The target is a bacterial DUF177 domain-containing protein: MKAYRLDLNDVVQHPGRRVEYPIEIWLEREEAPPLAEPVQGVLIAESGGRILRIAGEFRTVVWLECGRCLTFYRLPIEFRIQEEFPLVGTPAGLNPQGYAEVEDRDSFPVFEGNGLYADELLRQYVILNLPIAPVCQPECKGLCPRCGKNLNEGSCSCPPRAGHPAFEALARVWYGENDDEHNGR

The starting binder is a nanobody (VHH) of 121 residues: QVQLVETGGGLVQPGGSLRLSCTASGFTIWEHAMHWVRQAPGKGLEWLSGIVGYSDWTMYADSVKGRFTISRDNAKNTLYLQMNSLQPDDTAVYFCAKDSNEGEQISFDYWGQGTQVTVSS

Predicted complex (target, then binder):
Amino acid sequence: MKAYRLDLNDVVQHPGRRVEYPIEIWLEREEAPPLAEPVQGVLIAESGGRILRIAGEFRTVVWLECGRCLTFYRLPIEFRIQEEFPLVGTPAGLNPQGYAEVEDRDSFPVFEGNGLYADELLRQYVILNLPIAPVCQPECKGLCPRCGKNLNEGSCSCPPRAGHPAFEALARVWYGENDDEHNGR
Amino acid sequence: QVQLVETGGGLVQPGGSLRLSCTASGFTIWEHAMHWVRQAPGKGLEWLSGIVGYSDWTMYADSVKGRFTISRDNAKNTLYLQMNSLQPDDTAVYFCAKDSNEGEQISFDYWGQGTQVTVSS
Repeated sequence: MKAYRLDLNDVVQHPGRRVEYPIEIWLEREEAPPLAEPVQGVLIAESGGRILRIAGEFRTVVWLECGRCLTFYRLPIEFRIQEEFPLVGTPAGLNPQGYAEVEDRDSFPVFEGNGLYADELLRQYVILNLPIAPVCQPECKGLCPRCGKNLNEGSCSCPPRAGHPAFEALARVWYGENDDEHNGR
Repeated sequence: QVQLVETGGGLVQPGGSLRLSCTASGFTIWEHAMHWVRQAPGKGLEWLSGIVGYSDWTMYADSVKGRFTISRDNAKNTLYLQMNSLQPDDTAVYFCAKDSNEGEQISFDYWGQGTQVTVSS
């Protein structure tokens, strides 16, 4: 995947300047289902002289595997970025002999100088907004533990247990009266 | 006009292999998720495999994982299903299907007329 670098030097050197960057990019996800749509939004950069602010609202759709029935589905996600990065040095717009630069952060390395790797920033936010336990729908019935049938698509014919007459009578009640009918057996 | 045409079905012995092809027209196969589904005699549709749009990432039902391989050739606008270690219960009509790209659950807006695969001794 090709890096998506935004040169923010003009914003960094000119406090009060606000620039908007329309974003529509595909993100690669290693060893994970890809996005179903590009990440879309507007990234806003603004410097106050000592702090560079990066903000925006973004959306995408992600392919996921349901943890209950193992079907694949799509999940729309939306997230808001509000990040502040300290600047070192004096912006050239305040002092012609100065130069300001984003302070390197080891734990969140999305800058190279005053260049922002927007793809890396967005990738991290997509990861943070994924569900820990994905399910295709809140009422997902999952799989039959015996035959593996997707119970959201209908009931299976697997008997609960076989061989005992009392158990067979219970199984007939269970399979014969799965509707609203009252159990008279 | 969207059209999907499956070919490559036939009679095969248990343990055999078969490769299905699905030639698409009216759209670019790379830009959409594409799927294989099958319908055995007297049964409902069973989803088998998918390949997502704009990526080579693939998905498989547990029943076929390790035996079946989905792939595509973008230059020929053609989807493939390589089926190995076939068993009699793989007997079905096989369809390729175009993902609708709508909603959270997989759904199809176009599919072909299917190709018959019969596995018998």

The site combines target strand residues, including W63, F72 and R74, with loop residues between W26 and E37. At the start, binder A33, V52, M59 and I106 surround target W63, binder W47 and W57 meet target F72, and binder Y54 rests on target W26. The nanobody's CDR3 loop holds target R74 through a salt bridge from D99 and backbone hydrogen bonds from residues 102 to 105. Numbering is sequential along each chain and follows no antibody scheme.

All structures and binding outcomes here are computed predictions, and none comes from an experiment. Each variant is made from, and compared with, the best design so far, called the working design.

## Variant 1: I106T

Can threonine stand in for isoleucine in CDR3? I106T is predicted to diminish binding sharply. Binder I106 lies against target W63 and F72, whereas the variant has no reliable modelled placement. A smaller, polar side chain probably suits these aromatic rings poorly. The starting sequence remains the working design.

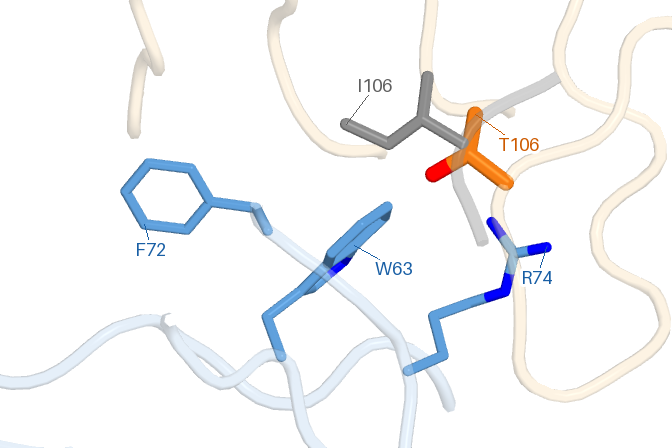
I106T is shown with the old side chain in gray, the new one in orange, and target W63, F72 and R74 in blue. Dashes in these pictures mark polar contacts in a single prediction; the description keeps to bonds found in a majority of the models.

## Variant 2: E104P

What does a proline do within CDR3? E104P is predicted to boost binding and enters the working design. The glutamate's packing against target R74 and P76 disappears, as does the contact of binder V52 with target P34, but the backbone hydrogen bond to R74 survives. Proline restricts the backbone, so it may hold the loop in a shape suited to that bond.

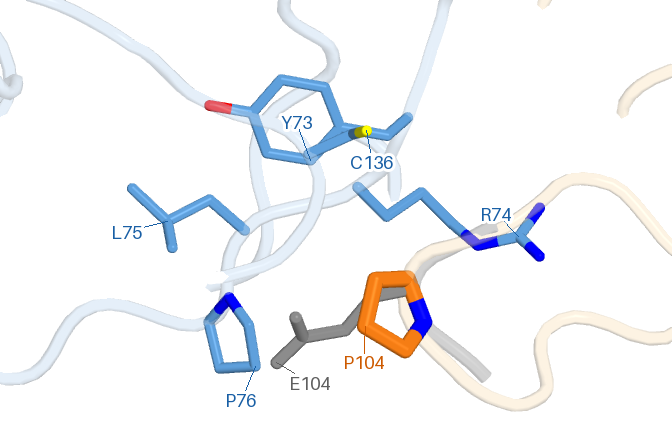
E104P is shown beside target Y73, R74, L75, P76 and C136.

## Variant 3: N101Y and G103P

How does the same loop take a tyrosine and another proline? Together, N101Y and G103P are predicted to diminish binding greatly. Binder N101 only grazes target R74, while the G103 backbone hydrogen-bonds to it. The variant finds no dependable position on the target. Proline may forbid a conformation that glycine allows, though the tyrosine could also be responsible.

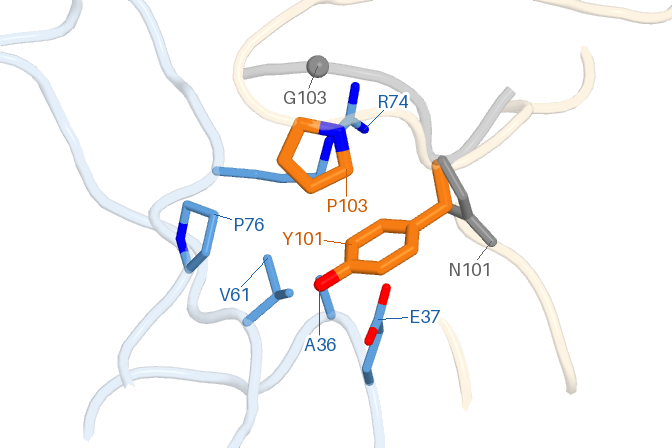
The N101Y and G103P variant is laid onto the earlier design's pose, near target A36, E37, V61, R74 and P76.

## Variant 4: W30R

Does a positive charge in CDR1 make a difference? W30R leaves predicted binding about the same and is not retained. Binder W30 has no consistent partner, while R30 forms a salt bridge with target E28 and the nanobody shifts. An exposed ion pair may gain little more than its charges lose by shedding water.

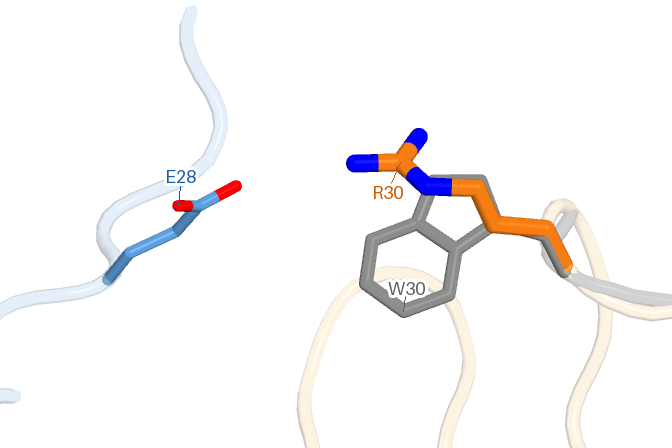
W30R is shown with target E28, the old binder laid onto the new pose.

## Variant 5: I106L

What if isoleucine gives way to its isomer, leucine? With I106L, predicted binding is essentially unchanged, so I106 stays. Either side chain lies against target W63, and in the variant's shifted pose binder A33 meets that ring too. Set beside I106T, this suggests that hydrophobic bulk matters more here than exact branching.

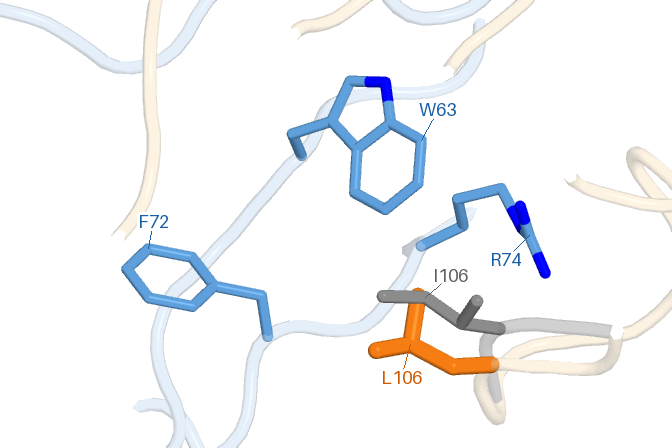
I106L appears next to target W63, F72 and R74.

## Variant 6: W57Y and M59F

How does a different set of aromatic rings fare in CDR2? W57Y with M59F has little net effect on predicted binding, and the pair is set aside. Binder Y57 keeps the tryptophan's contact with target P34 but loses F72, while F59 touches target W63 and F72 as methionine does. Binder V52 regains P34, so gains and losses may balance.

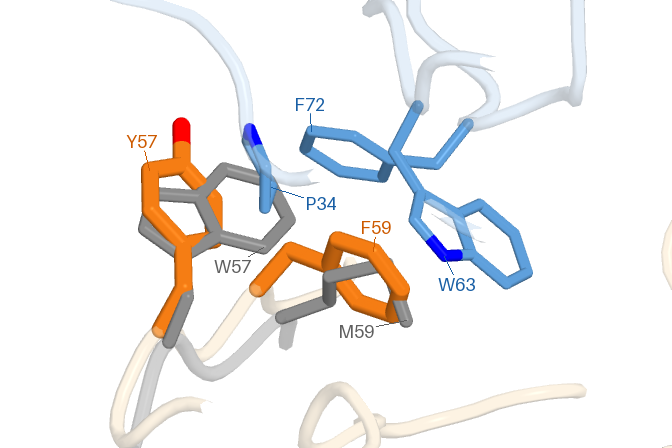
W57Y and M59F are shown with target P34, W63 and F72.

## Variant 7: W57K

Can a flexible, charged lysine take the place of that tryptophan? W57K is predicted neither to boost nor to diminish binding, and the working design stands. Binder K57 gives up target F72, still touches P34, and hydrogen-bonds to the backbone of target A32. The nanobody moves, bringing its D62 near the likewise negative target E65. The new bond may offset this repulsion and the lost packing.

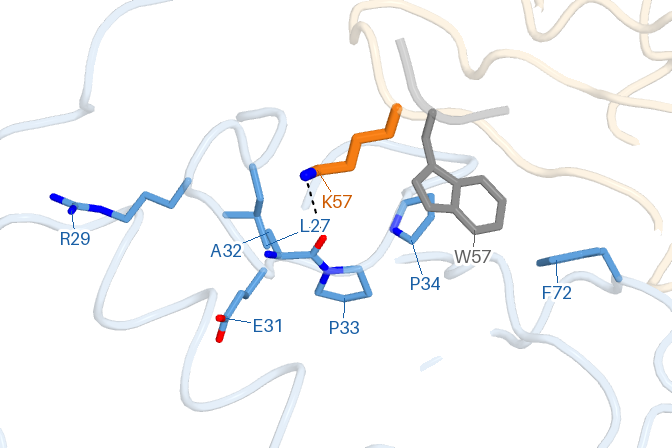
W57K is shown among target residues including A32, P33, P34 and F72.

## Variant 8: W30R and D56P

What happens when the CDR1 arginine comes with a proline in CDR2? W30R and D56P are predicted to boost binding, and both join E104P in the working design. Neither original residue has a lasting target contact. Now R30 pairs with target E28, which P56 just brushes. As the pose adjusts, binder A33, V52 and Y54 gain contacts with target W63, P34 and E28, respectively.

Since W30R alone changes little, D56P appears to make the difference, perhaps by stiffening CDR2. Whether it needs the arginine is untested.

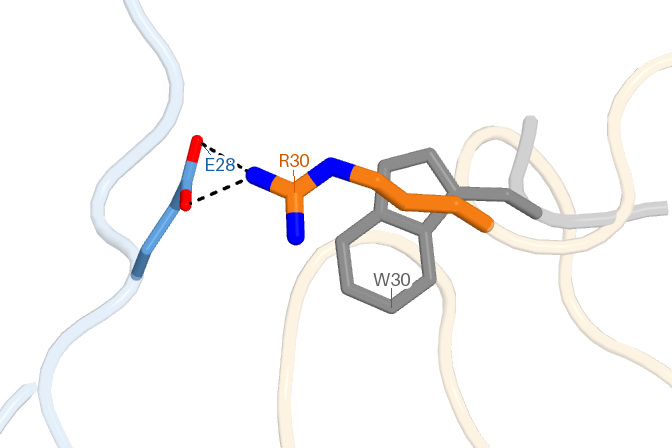
W30R is shown alongside target E28.

## Variant 9: V52L and N101G

What comes of enlarging one side chain while removing another? V52L with N101G is predicted to diminish binding severely. Binder L52 keeps valine's contacts with target P34 and W63, but G101 loses the hydrogen bond that N101 now makes to the target A36 backbone. The nanobody shifts, separating its A33 from target W63 and its Y54 from target E28. Crowding by leucine, the missing bond or both could be responsible.

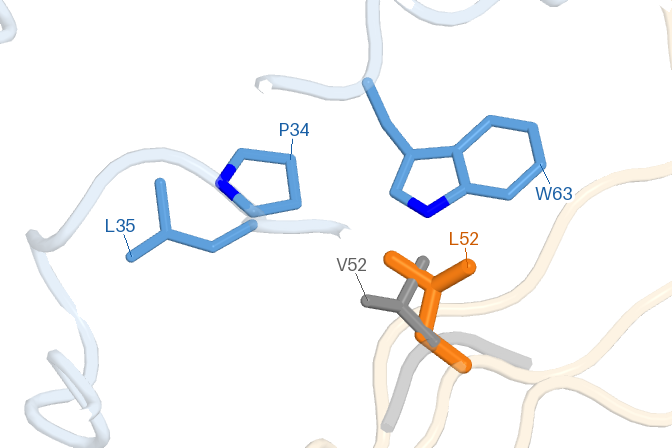
V52L is drawn with target P34, L35 and W63.

## Variant 10: G103W

Is there room for tryptophan at binder position 103? G103W is expected to diminish binding drastically. The glycine backbone hydrogen-bonds to target R74, and with tryptophan no convincing complex emerges. This position may need glycine's small size or backbone freedom, which would also fit the variant containing G103P.

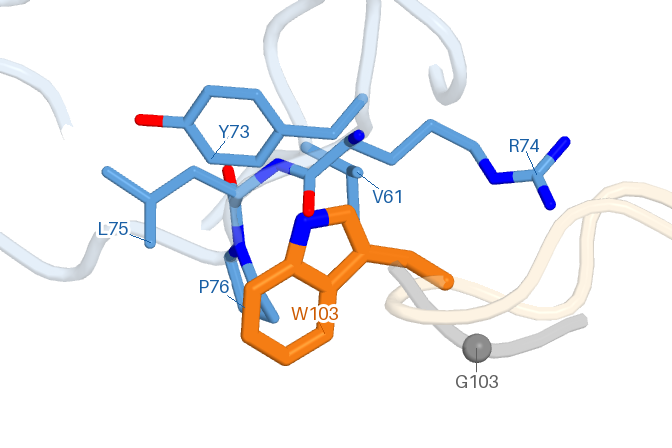
The G103W variant is laid onto the earlier design's pose, beside target V61 and Y73 through P76.

## Variant 11: V52W

And what does tryptophan do at binder position 52? V52W is predicted to diminish binding by a wide margin. Valine fits against target P34 and W63, while the variant cannot be placed with any certainty. The double ring is probably too large for that space.

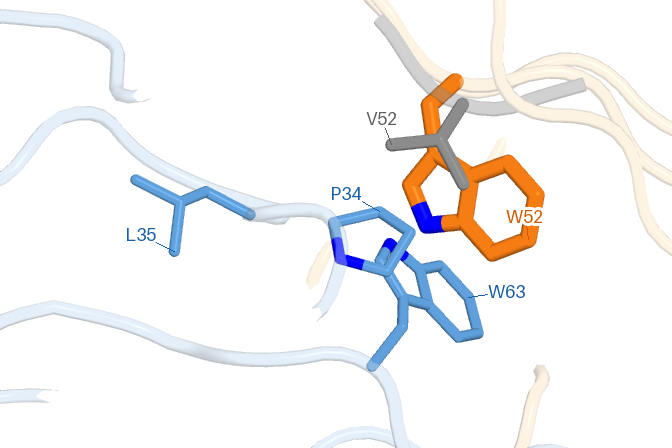
V52W appears with target P34, L35 and W63.

## Variant 12: A33Y

How does an aromatic ring compare with a methyl group in CDR1? A33Y greatly diminishes predicted binding. Binder A33 sits directly against target W63, and the tyrosine variant has no well-defined bound arrangement. Where alanine already reaches the target, a much longer side chain is likely to push the surfaces apart.

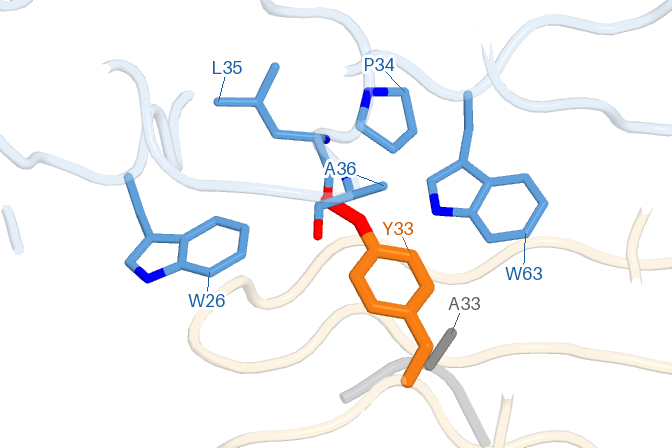
A33Y is shown amid target W26, P34, L35, A36 and W63.

## Variant 13: V52I and P104L

What do slightly larger aliphatic residues bring to CDR2 and CDR3? The pairing of V52I and P104L is predicted to diminish binding steeply. Binder I52 keeps target W63 but loses P34. Binder L104 preserves the backbone bond to target R74 and adds contact with P76. A poorer fit at 52 or lost rigidity at 104 could explain the result, but the two effects cannot be separated.

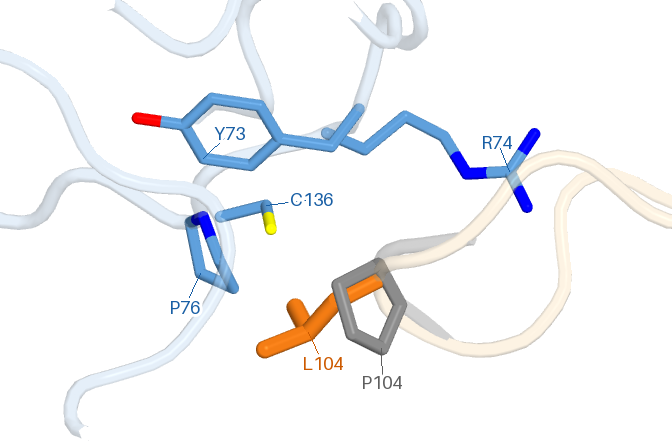
P104L is drawn beside target Y73, R74, P76 and C136.

## Variant 14: W57Y

What does tyrosine at binder position 57 do by itself? W57Y is predicted to boost binding and is carried forward. At this stage W57 touches target P34, W63 and F72, while Y57 touches just P34 and F72, so the contacts do not explain the gain. The smaller ring may fit more comfortably. The earlier, neutral variant with Y57 includes M59F and lacks R30 and P56, so context may matter.

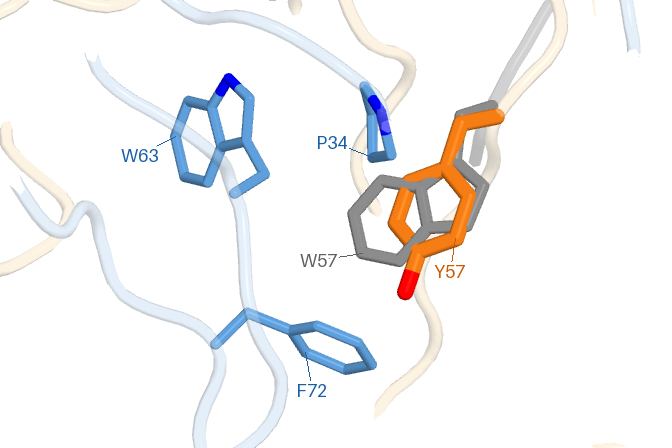
W57Y is shown against target P34, W63 and F72.

## Variant 15: Y54I and E102A

Can aliphatic side chains substitute for a CDR2 tyrosine and a CDR3 glutamate? Y54I with E102A is predicted to diminish binding heavily. Binder I54 still meets target E28 but loses W26, while A102 maintains the backbone bond to target R74. Binder V52 also parts from target P34, and binder N101 from target A36. Lost aromatic packing on W26 is a plausible cause, although E102A may contribute.

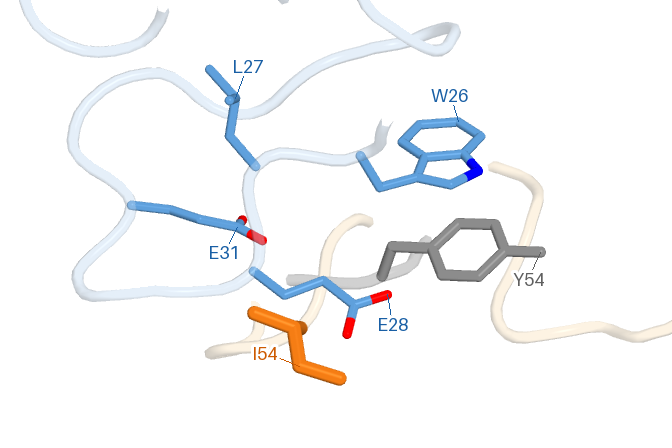
Y54I appears near target W26, L27, E28 and E31.

## Variant 16: Y54G and M59F

What if CDR2 gives up one ring and gains another? Y54G and M59F together diminish predicted binding. Binder G54 scarcely reaches the tyrosine's partners, target W26 and E28, whereas F59 retains target W63 and F72. Binder Y57 loses F72, and binder N101 trades its hydrogen bond to target A36 for one to E37. The missing tyrosine seems the likelier cause, but neither replacement is tested alone.

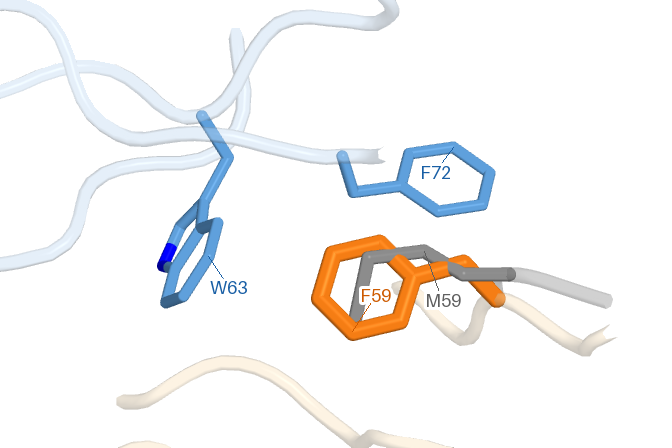
M59F is drawn with target W63 and F72.

## Variant 17: G53I

Does a hydrophobic side chain suit binder position 53? G53I is predicted to diminish binding and is left out. Glycine only skims target L35, while isoleucine presses against target W26 and A36. However, binder A33 loses target W63 and binder Y57 loses target F72. The added bulk seems to make local contacts at the expense of the central packing.

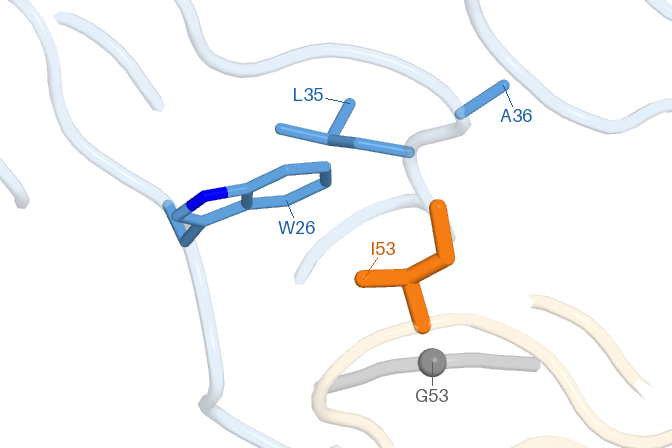
G53I is shown next to target W26, L35 and A36.

## The resulting design and what the target asks for

The best design overall carries W30R, D56P, W57Y and E104P, and is predicted to bind far better than the start: QVQLVETGGGLVQPGGSLRLSCTASGFTIREHAMHWVRQAPGKGLEWLSGIVGYSPYTMYADSVKGRFTISRDNAKNTLYLQMNSLQPDDTAVYFCAKDSNEGPQISFDYWGQGTQVTVSS

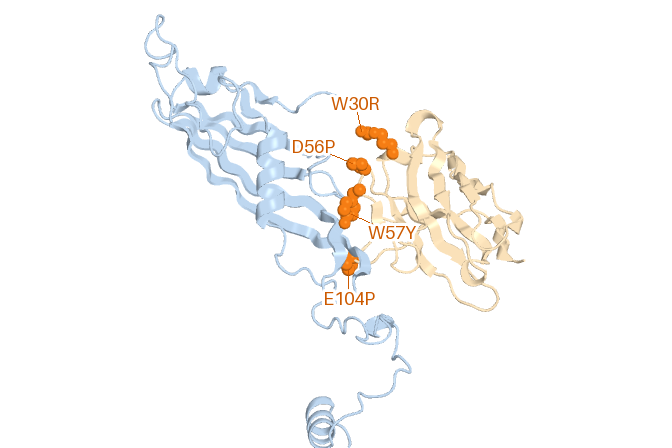
The whole final complex is shown with the target in pale blue, the binder in pale orange, and side chains that differ from the start as orange spheres.

The predictions favor a closely fitted hydrophobic surface over target P34, W63 and F72, supplied by binder A33, W47, V52, Y57, M59 and I106. They favor small residues at 33 and 53, valine at 52, and isoleucine or leucine at 106. Position 57 is more tolerant, with tyrosine preferred to tryptophan in the final setting. Binder Y54 appears worth keeping against target W26, although it is only ever replaced alongside another residue.

On the polar side, the favored designs hold target R74 with binder D99 and the backbone of residues 102 to 105, with glycine at 103. In the best design, binder N101 also bonds to target A36, and binder R30 pairs with target E28, though that salt bridge alone brings no clear gain. Prolines at binder positions 56 and 104 are favored, possibly because they steady the loops.

The predictions argue against bulky residues at binder positions 33, 52, 53 and 103, and against a small polar one at 106. At this site they favor preserving the fit around target W63 and the backbone bonds to R74 over reaching for extra contacts.